The target was the bacterial HTH-type transcriptional regulator SarZ.

Target sequence: MDQHISQRNLPLLLTKARETIISQFRPILKHYGLTEQQWRGLRGLFEEGRGEPCYLCECCEILSPSMTGILKRLGEMGLISREPMQGDKRRVLISLTTKSEQLSREIIPLVQHQYHLIEQAWGPDLISQIYNDIESLIERSNVKVKPVQLPVRST

Starting binder: SELEEMLNEVIEEAKRRGWSYTRLLEEFDARVYRRAIERGLPFSAFRREFREAKELIKRLKEEAR

A model of the two together, with the target as the first chain:
């Protein structure tokens, strides 16, 4: 762990932890020509079945401008389709194609195996505790945190 | 049913290992996907069972609170 620079930076620590974990899956995704965000979008669609772009942004924790590019690229790869919503042709539903299901049948077992390898290498008890602590943090976020009172900024 | 027995097995393992509900559902998903691959079935064939399992786990989580 780097020496602290005299200030708290939990967001940076979480970013480093995230990178430590996701780097273990990057070779799999690269082999199939996918970025992490593209895979997150596919997983979100796989779990939800179908969805509007704005709903998918929330489910996948992907910012709306990034989602537009992700859906465009996934469409170019033949992995998603767009259908007008019944009753409102101005709104579209995004869904997975047969090609994306076939691709996922190859990727999902590799990802699951990689998770087992991570647990074996870093310790299943450590990984289990990380799940518990992160889930607890997310649940505690329902408790409103009072914002600090901000000073008036000069122009 | 076979998926109900699988869910019960995962729940018991989760109790022994101290898994969070997220980790429990991920293990169940993994086993169902593996079963679908083994039987040559589309993943969508188990969508109802996935939804029912998520609802059951949600209730168990709320009751254990």
């Amino acid at each position: 762990m780097d020496q602290h620079i005299s200030q708290r930076n939990l967001p940076l620590l979480l970013t480093k932890a995230r990178e430590t974990i996701i780097s273990q899956f990057r070779p799999i995704l690269k082999h199939y020509g996918l970025t992490e965000q593209q895979w997150r979008g596919l997983r979100g669609l796989f779990e939800e079945g179908r969805g509007e772009p704005c709903y998918l942004c929330e489910c996948c924790e992907i910012l709306s401008p990034s989602m537009t590019g992700i859906l465009k690229r996934l469409g170019e790869m033949g992995l998603i389709s767009r259908e007008p919503m019944q009753g409102d042709k101005r709104r579209v539903l995004i869904s997975l194609t047969t090609k994306s299901e076939q691709l996922s049948r190859e990727i999902i077992p590799l990802v699951q195996h990689q998770y087992h390898l991570i647990e074996q290498a870093w310790g299943p008890d450590l990984i289990s505790q990380i799940y518990n602590d992160i889930e607890s943090l997310i649940e505690r976020s329902n408790v409103k945190v009072k914002p600090v009172q901000l000073p008036v900024r000069s122009t | 049913s076979e998926l109900e027995e699988m869910l019960n097995e995962v729940i018991e393992e989760a109790k022994r290992r101290g898994w969070s509900y997220t980790r429990l559902l991920e293990e169940f998903d993994a086993r169902v996907y593996r079963r679908a691959i083994e039987r040559g079935l589309p993943f969508s064939a188990f969508r109802r069972e996935f939804r029912e399992a998520k609802e059951l786990i949600k209730r168990l989580k709320e009751e254990a609170r």

All structures and binding effects described here were predicted by computation, and none was measured.

The first variant was T22L+L41Y. The binder's Thr22, in helix 2, lay against the target's Tyr131 and hydrogen-bonded to Glu135 through both backbone and side chain. Leu41, in a binder loop, made a backbone hydrogen bond to the target's Arg105. Computed binding fell sharply, and the complex could not be modelled reliably. Removing the threonine hydroxyl may have contributed, but the two swaps could not be judged separately.

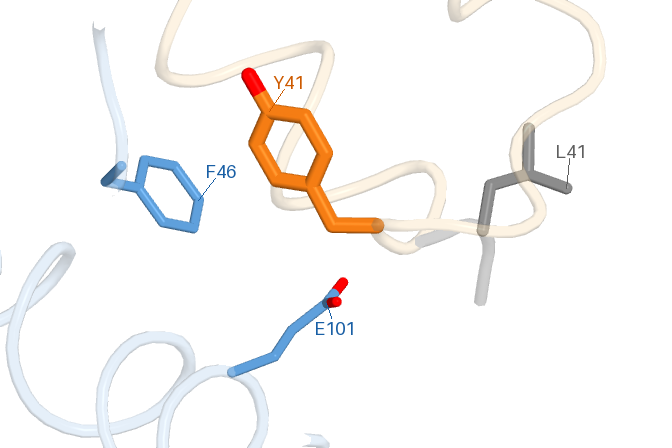
L41Y laid onto the earlier pose, with the old side chain in gray, the new one in orange and the target's Phe46 and Glu101 in blue. Only one of the repeated predictions is pictured each time, with dashes for its possible hydrogen bonds; the text goes by what most predictions agree on, which may be fewer bonds.

Y21F altered a helix 2 tyrosine whose backbone hydrogen-bonded to the target's Glu135. The variant ranked far worse, with no dependable binding mode. Phenylalanine has the same backbone and lacks only the hydroxyl, so the interface contacts did not explain the result.

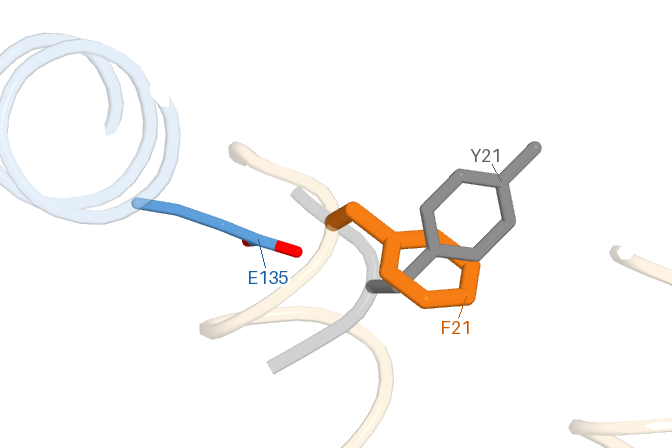
Y21F superimposed on the earlier pose, beside the target's Glu135.

Y21K put a flexible, positive side chain at the same position near the target's Glu135. This was predicted to be severely damaging, and the binder's placement became uncertain. A nearby acid was evidently not enough to make lysine a useful replacement.

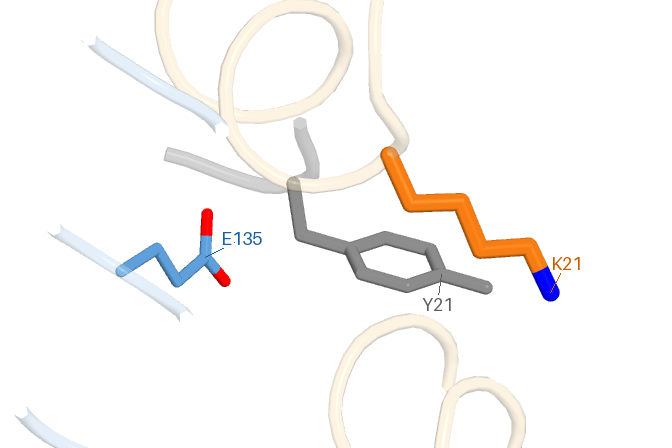
Y21K placed on the earlier pose, with the target's Glu135.

Further along helix 2, Y33N replaced a ring that rested on the target's Ile108. A large predicted loss followed, with no trustworthy pose. Small, polar asparagine probably could not cover that hydrophobic surface as tyrosine had.

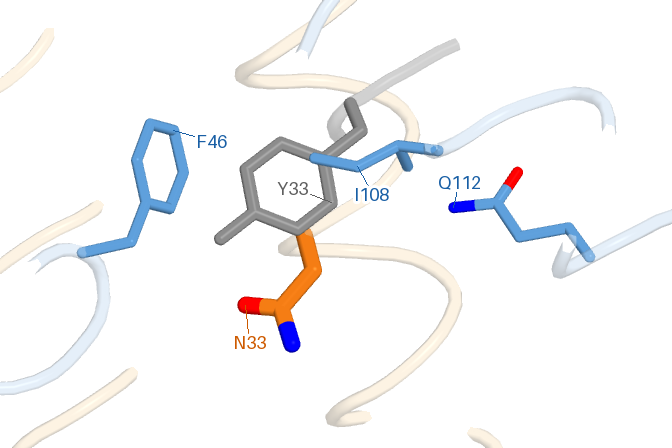
Y33N overlaid on the earlier pose, among the target's Phe46, Ile108 and Gln112.

R17L changed a helix 1 arginine that only grazed the target's Ser128. It ranked far worse and gave no reliable complex. So faint a contact could not account for the size of the effect.

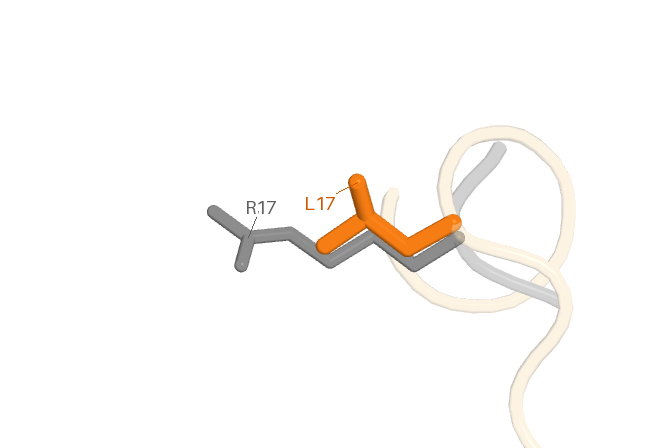
R17L laid onto the earlier pose, with no target residue close enough to be drawn.

P42N swapped a loop proline at the fringe of the target's Glu101 and Arg105. Computed binding went down steeply, and no pose could be trusted. Proline restricts the backbone, so it may have held its neighbours, Leu41 and Phe43, in position for their hydrogen bonds to the target.

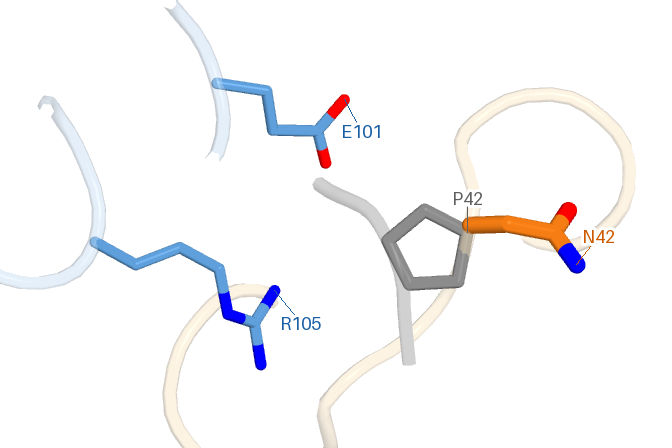
P42N on the earlier pose, near the target's Glu101 and Arg105.

Y21L+T22V changed both helix 2 residues whose backbones bonded to the target's Glu135. The pair was predicted to be highly damaging and left the binding mode unresolved. Valine resembles threonine in shape but cannot form its side-chain hydrogen bond, a plausible cost that could not be separated from that of losing Tyr21.

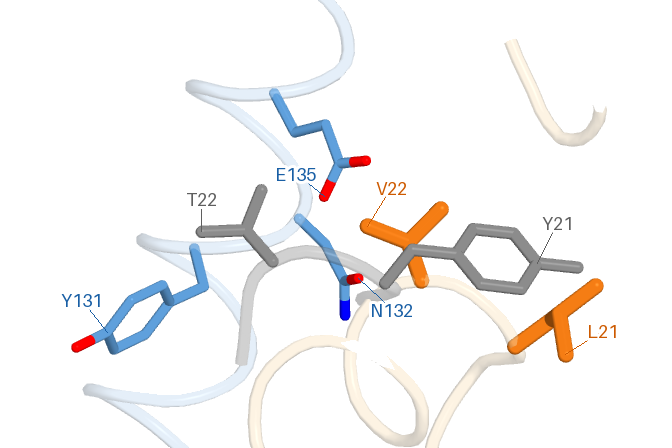
T22V and Y21L superimposed on the earlier pose, with the target's Tyr131, Asn132 and Glu135.

R23A shortened a helix 2 arginine that formed a salt bridge with the target's Glu119 and leaned on Tyr131. The result was another large predicted loss without a credible pose. Alanine has neither the charge nor the reach, and probably gave up both interactions.

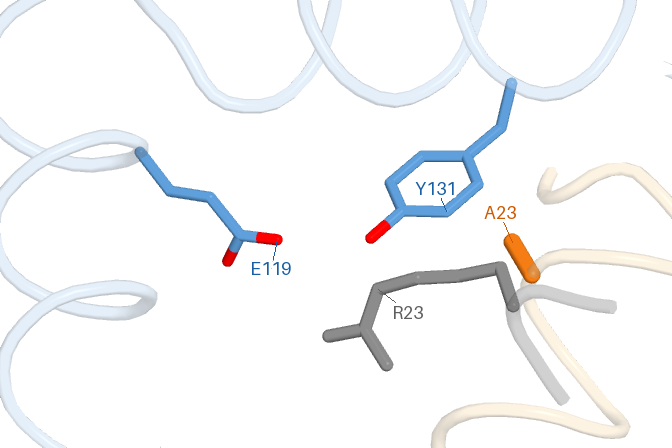
R23A overlaid on the earlier pose, beside the target's Glu119 and Tyr131.

T22S kept the hydroxyl that bonded to the target's Glu135 but removed the methyl group from a residue that also touched Tyr131. It ranked far worse, again with no settled placement. Together with the leucine and valine variants, this suggested that the site needed both threonine's hydroxyl and its branched shape. The starting design remained the running best.

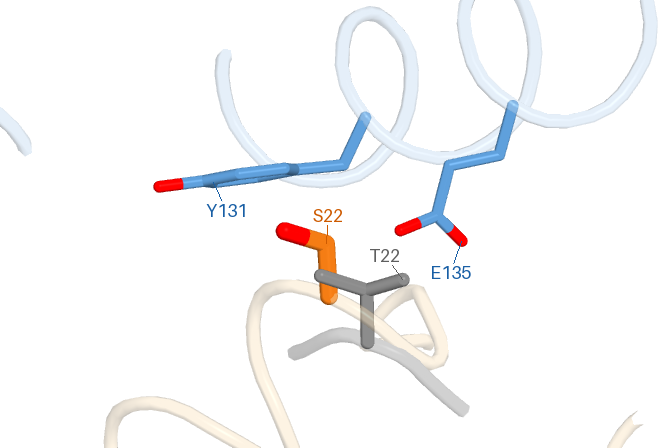
T22S with the target's Tyr131 and Glu135.

D29K+K54R changed Asp29 in helix 2 and Lys54 in helix 3, neither of which had a lasting contact with the target. Computed binding went up, and the variant became the running best. Lys29 now lay against the target's Glu47 and formed a salt bridge with it, while Arg54 paired with Glu47 and Glu48. Replacing an acid with a base, and lysine with the broader charged head of arginine, likely suited this acidic patch. Each swap's share of the predicted gain was unknown.

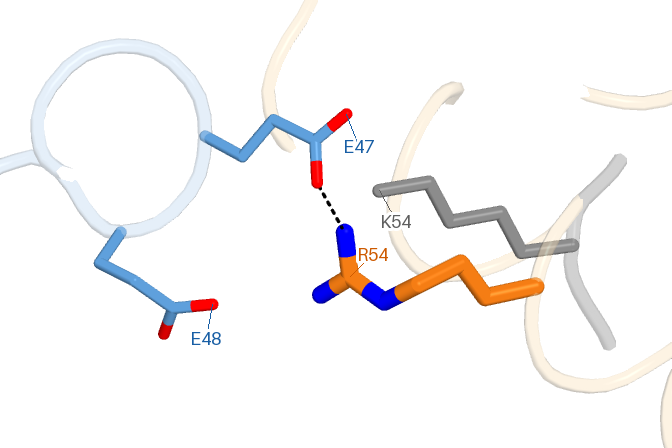
K54R beside the target's Glu47 and Glu48.

On that background, R23E reversed the charge of the binder residue that met the target's Glu119 and Tyr131. It ranked worse than the running best. Glu23 still touched Tyr131 and gained a hydrogen bond to the target's Ser128, but the bridge to Glu119 was gone, as was one between the binder's Lys61 and the target's Glu135. As with alanine, the likely problem was the missing positive partner for Glu119, which the new hydrogen bond did not make up for.

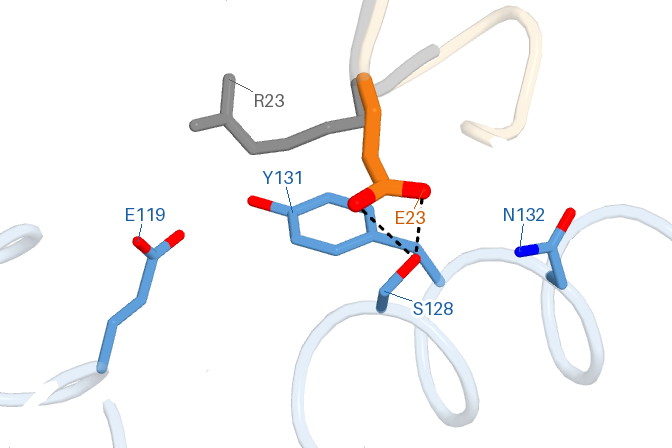
R23E among the target's Glu119, Ser128, Tyr131 and Asn132.

L41W enlarged the loop residue whose backbone bonded to the target's Arg105. The swap was predicted to be advantageous and was carried forward. Trp41 kept that bond, and the new contacts appeared elsewhere. The binder's Ser44 bonded through its backbone to the target's Glu101, its Arg47 bonded to the backbone of the target's Leu45, and its Phe50 settled against the target's Glu47. Meanwhile, the binder's Ile37 left the target's Pro109, and its Arg65 lost a bridge to the target's Glu139. Tryptophan may have acted indirectly by reseating the loop and helix 3. Tyrosine here had been tried only alongside T22L, so that earlier variant did not rule out large rings.

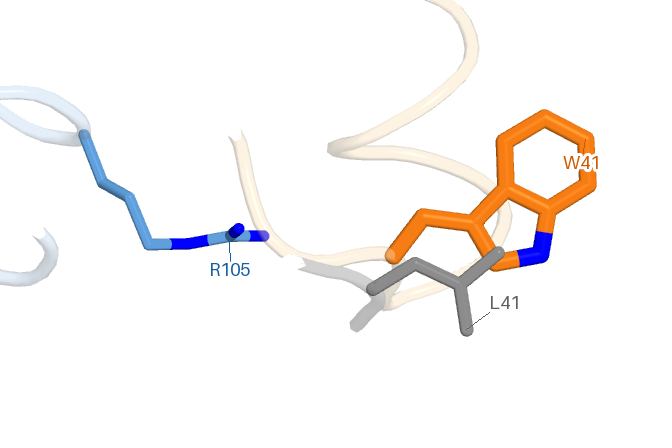
L41W next to the target's Arg105.

Y21L, now on its own, revisited the tyrosine whose backbone bonded to the target's Glu135. Computed binding went down relative to the running best. Leu21 preserved the bond and Ile37 regained the target's Pro109, but the binder's Ser44 and Arg47 lost their new hydrogen bonds. Since phenylalanine, lysine and leucine all ranked worse, tyrosine may have supported the binder's own structure in a way the interface contacts did not reveal.

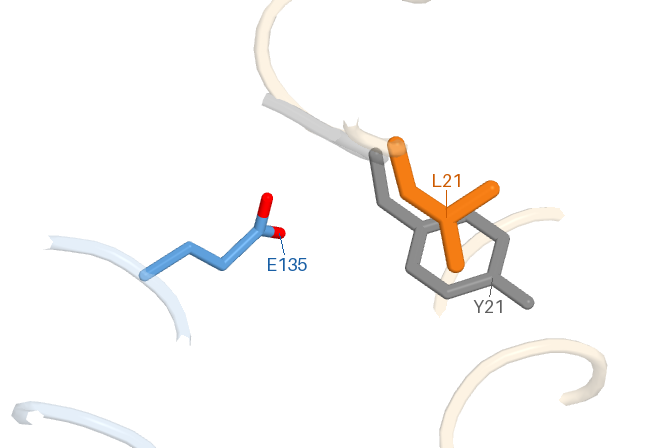
Y21L beside the target's Glu135.

E26Y replaced a helix 2 glutamate that both touched and hydrogen-bonded to the target's Tyr131. This brought a predicted loss. Tyr26 lay against the target's Tyr115 instead, and the binder's Thr22 also lost its hold on Tyr131. Contacts gained with the target's Gln112, Pro109 and Glu139 apparently did not compensate for the disruption around that ring.

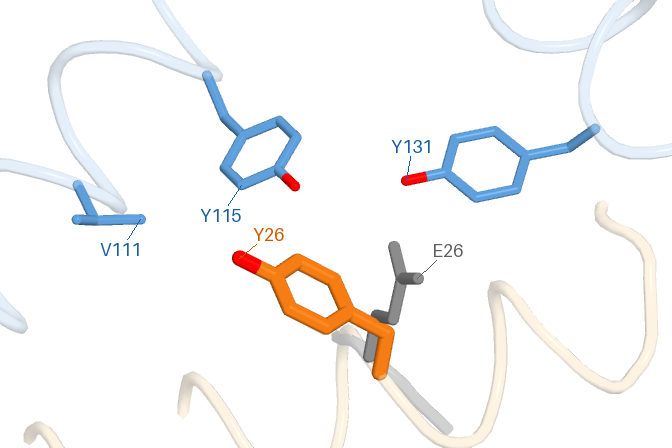
E26Y with the target's Val111, Tyr115 and Tyr131.

W19T+F43I altered two loop residues. Trp19 only brushed the target's Ser128 and Asn132, whereas Phe43 sat among the target's Phe46, Ser104, Arg105 and Ile108 and bonded through its backbone to Glu101. The pair was predicted to be tolerated, ranking about level with the running best, and was not kept. Thr19 remained peripheral, while Ile43 retained Phe46, Ile108 and the Glu101 bond. The binder's Tyr33 gained a hydrogen bond to the target's Glu47, but its Glu26 left Tyr131 for a salt bridge with the target's Arg43. Gains and losses may have cancelled.

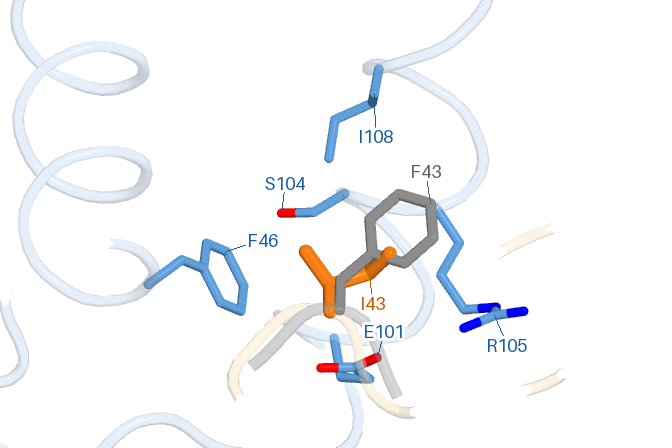
F43I from the double swap, with the target's Phe46, Glu101, Ser104, Arg105 and Ile108.

F43I alone changed the same ring, between the target's Phe46 and Ile108, while leaving Trp19 in place. It ranked better and became the running best. Ile43 kept all of phenylalanine's partners and also pressed against the target's Glu101. The binder's Tyr33 bonded to the target's Glu47 and its Ile37 returned to Pro109, although its Ser44 lost the bond to Glu101. A compact, branched hydrophobic group probably fitted this pocket more snugly. The comparison also implied that W19T had offset the predicted benefit, despite Trp19's marginal contacts.

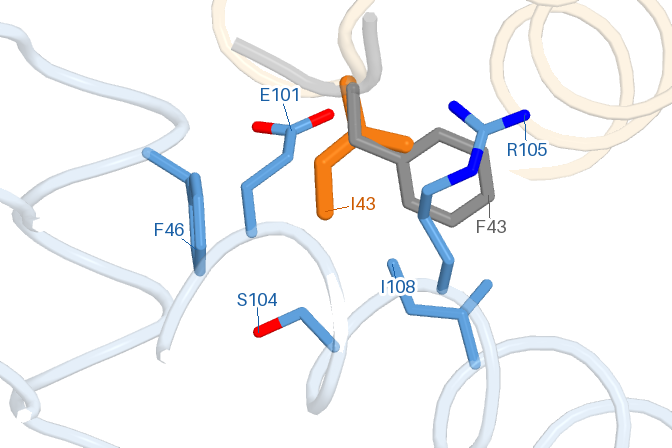
F43I alone, surrounded by the target's Phe46, Glu101, Ser104, Arg105 and Ile108.

E26I put a hydrophobic side chain in place of the glutamate bonded to the target's Tyr131. Computed binding dropped, and the swap was set aside. Ile26 still touched the ring but could not hydrogen-bond to it. Both replacements at this position lost that bond, suggesting that it mattered more than added nonpolar surface.

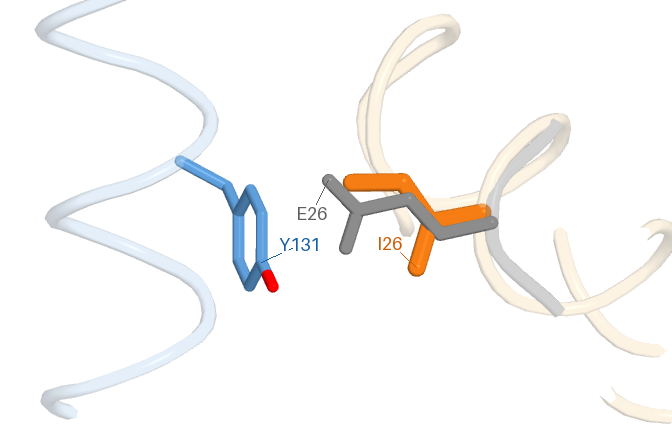
E26I against the target's Tyr131.

The best design overall carried D29K+L41W+F43I+K54R. It ranked far better than the start, and its interface was predicted with confidence.

Final binder: SELEEMLNEVIEEAKRRGWSYTRLLEEFKARVYRRAIERGWPISAFRREFREARELIKRLKEEAR

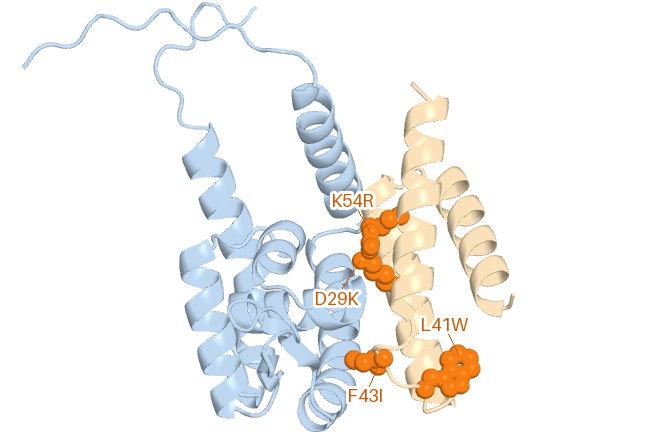
The final complex, with the target in pale blue, the binder in pale orange and the side chains that differ from the start as orange spheres.

The predictions favored a precise polar anchor at the start of the binder's helix 2. There, Ser20, the backbone of Tyr21, and Thr22 engaged the target's Glu135, while Gly18 and Ser20 bonded to its Asn132. Position 22 did best as threonine, position 23 as a long positive residue reaching the target's Glu119, and position 26 as a glutamate hydrogen-bonded to the target's Tyr131.

Across the rest of the interface, the predictions favored hydrophobic cover bordered by complementary charge. The binder's Tyr33 and Ile43 covered the target's Ile108, with Ile43 also meeting Phe46, and Trp41 was preferred to leucine in the adjoining loop. Positive side chains at binder positions 29 and 54, introduced together, ended up paired with the target's Glu47 and Glu48, with the binder's Arg47 lying along the same patch.

The predictions argued against removing or reversing the charge at position 23, giving up the hydrogen bond at 26, shrinking Tyr33 to a small polar residue, or making even a conservative swap at 22. They also favored keeping the binder's Arg17, Trp19, Tyr21 and Pro42, whose side chains appeared to matter despite doing little directly at the interface.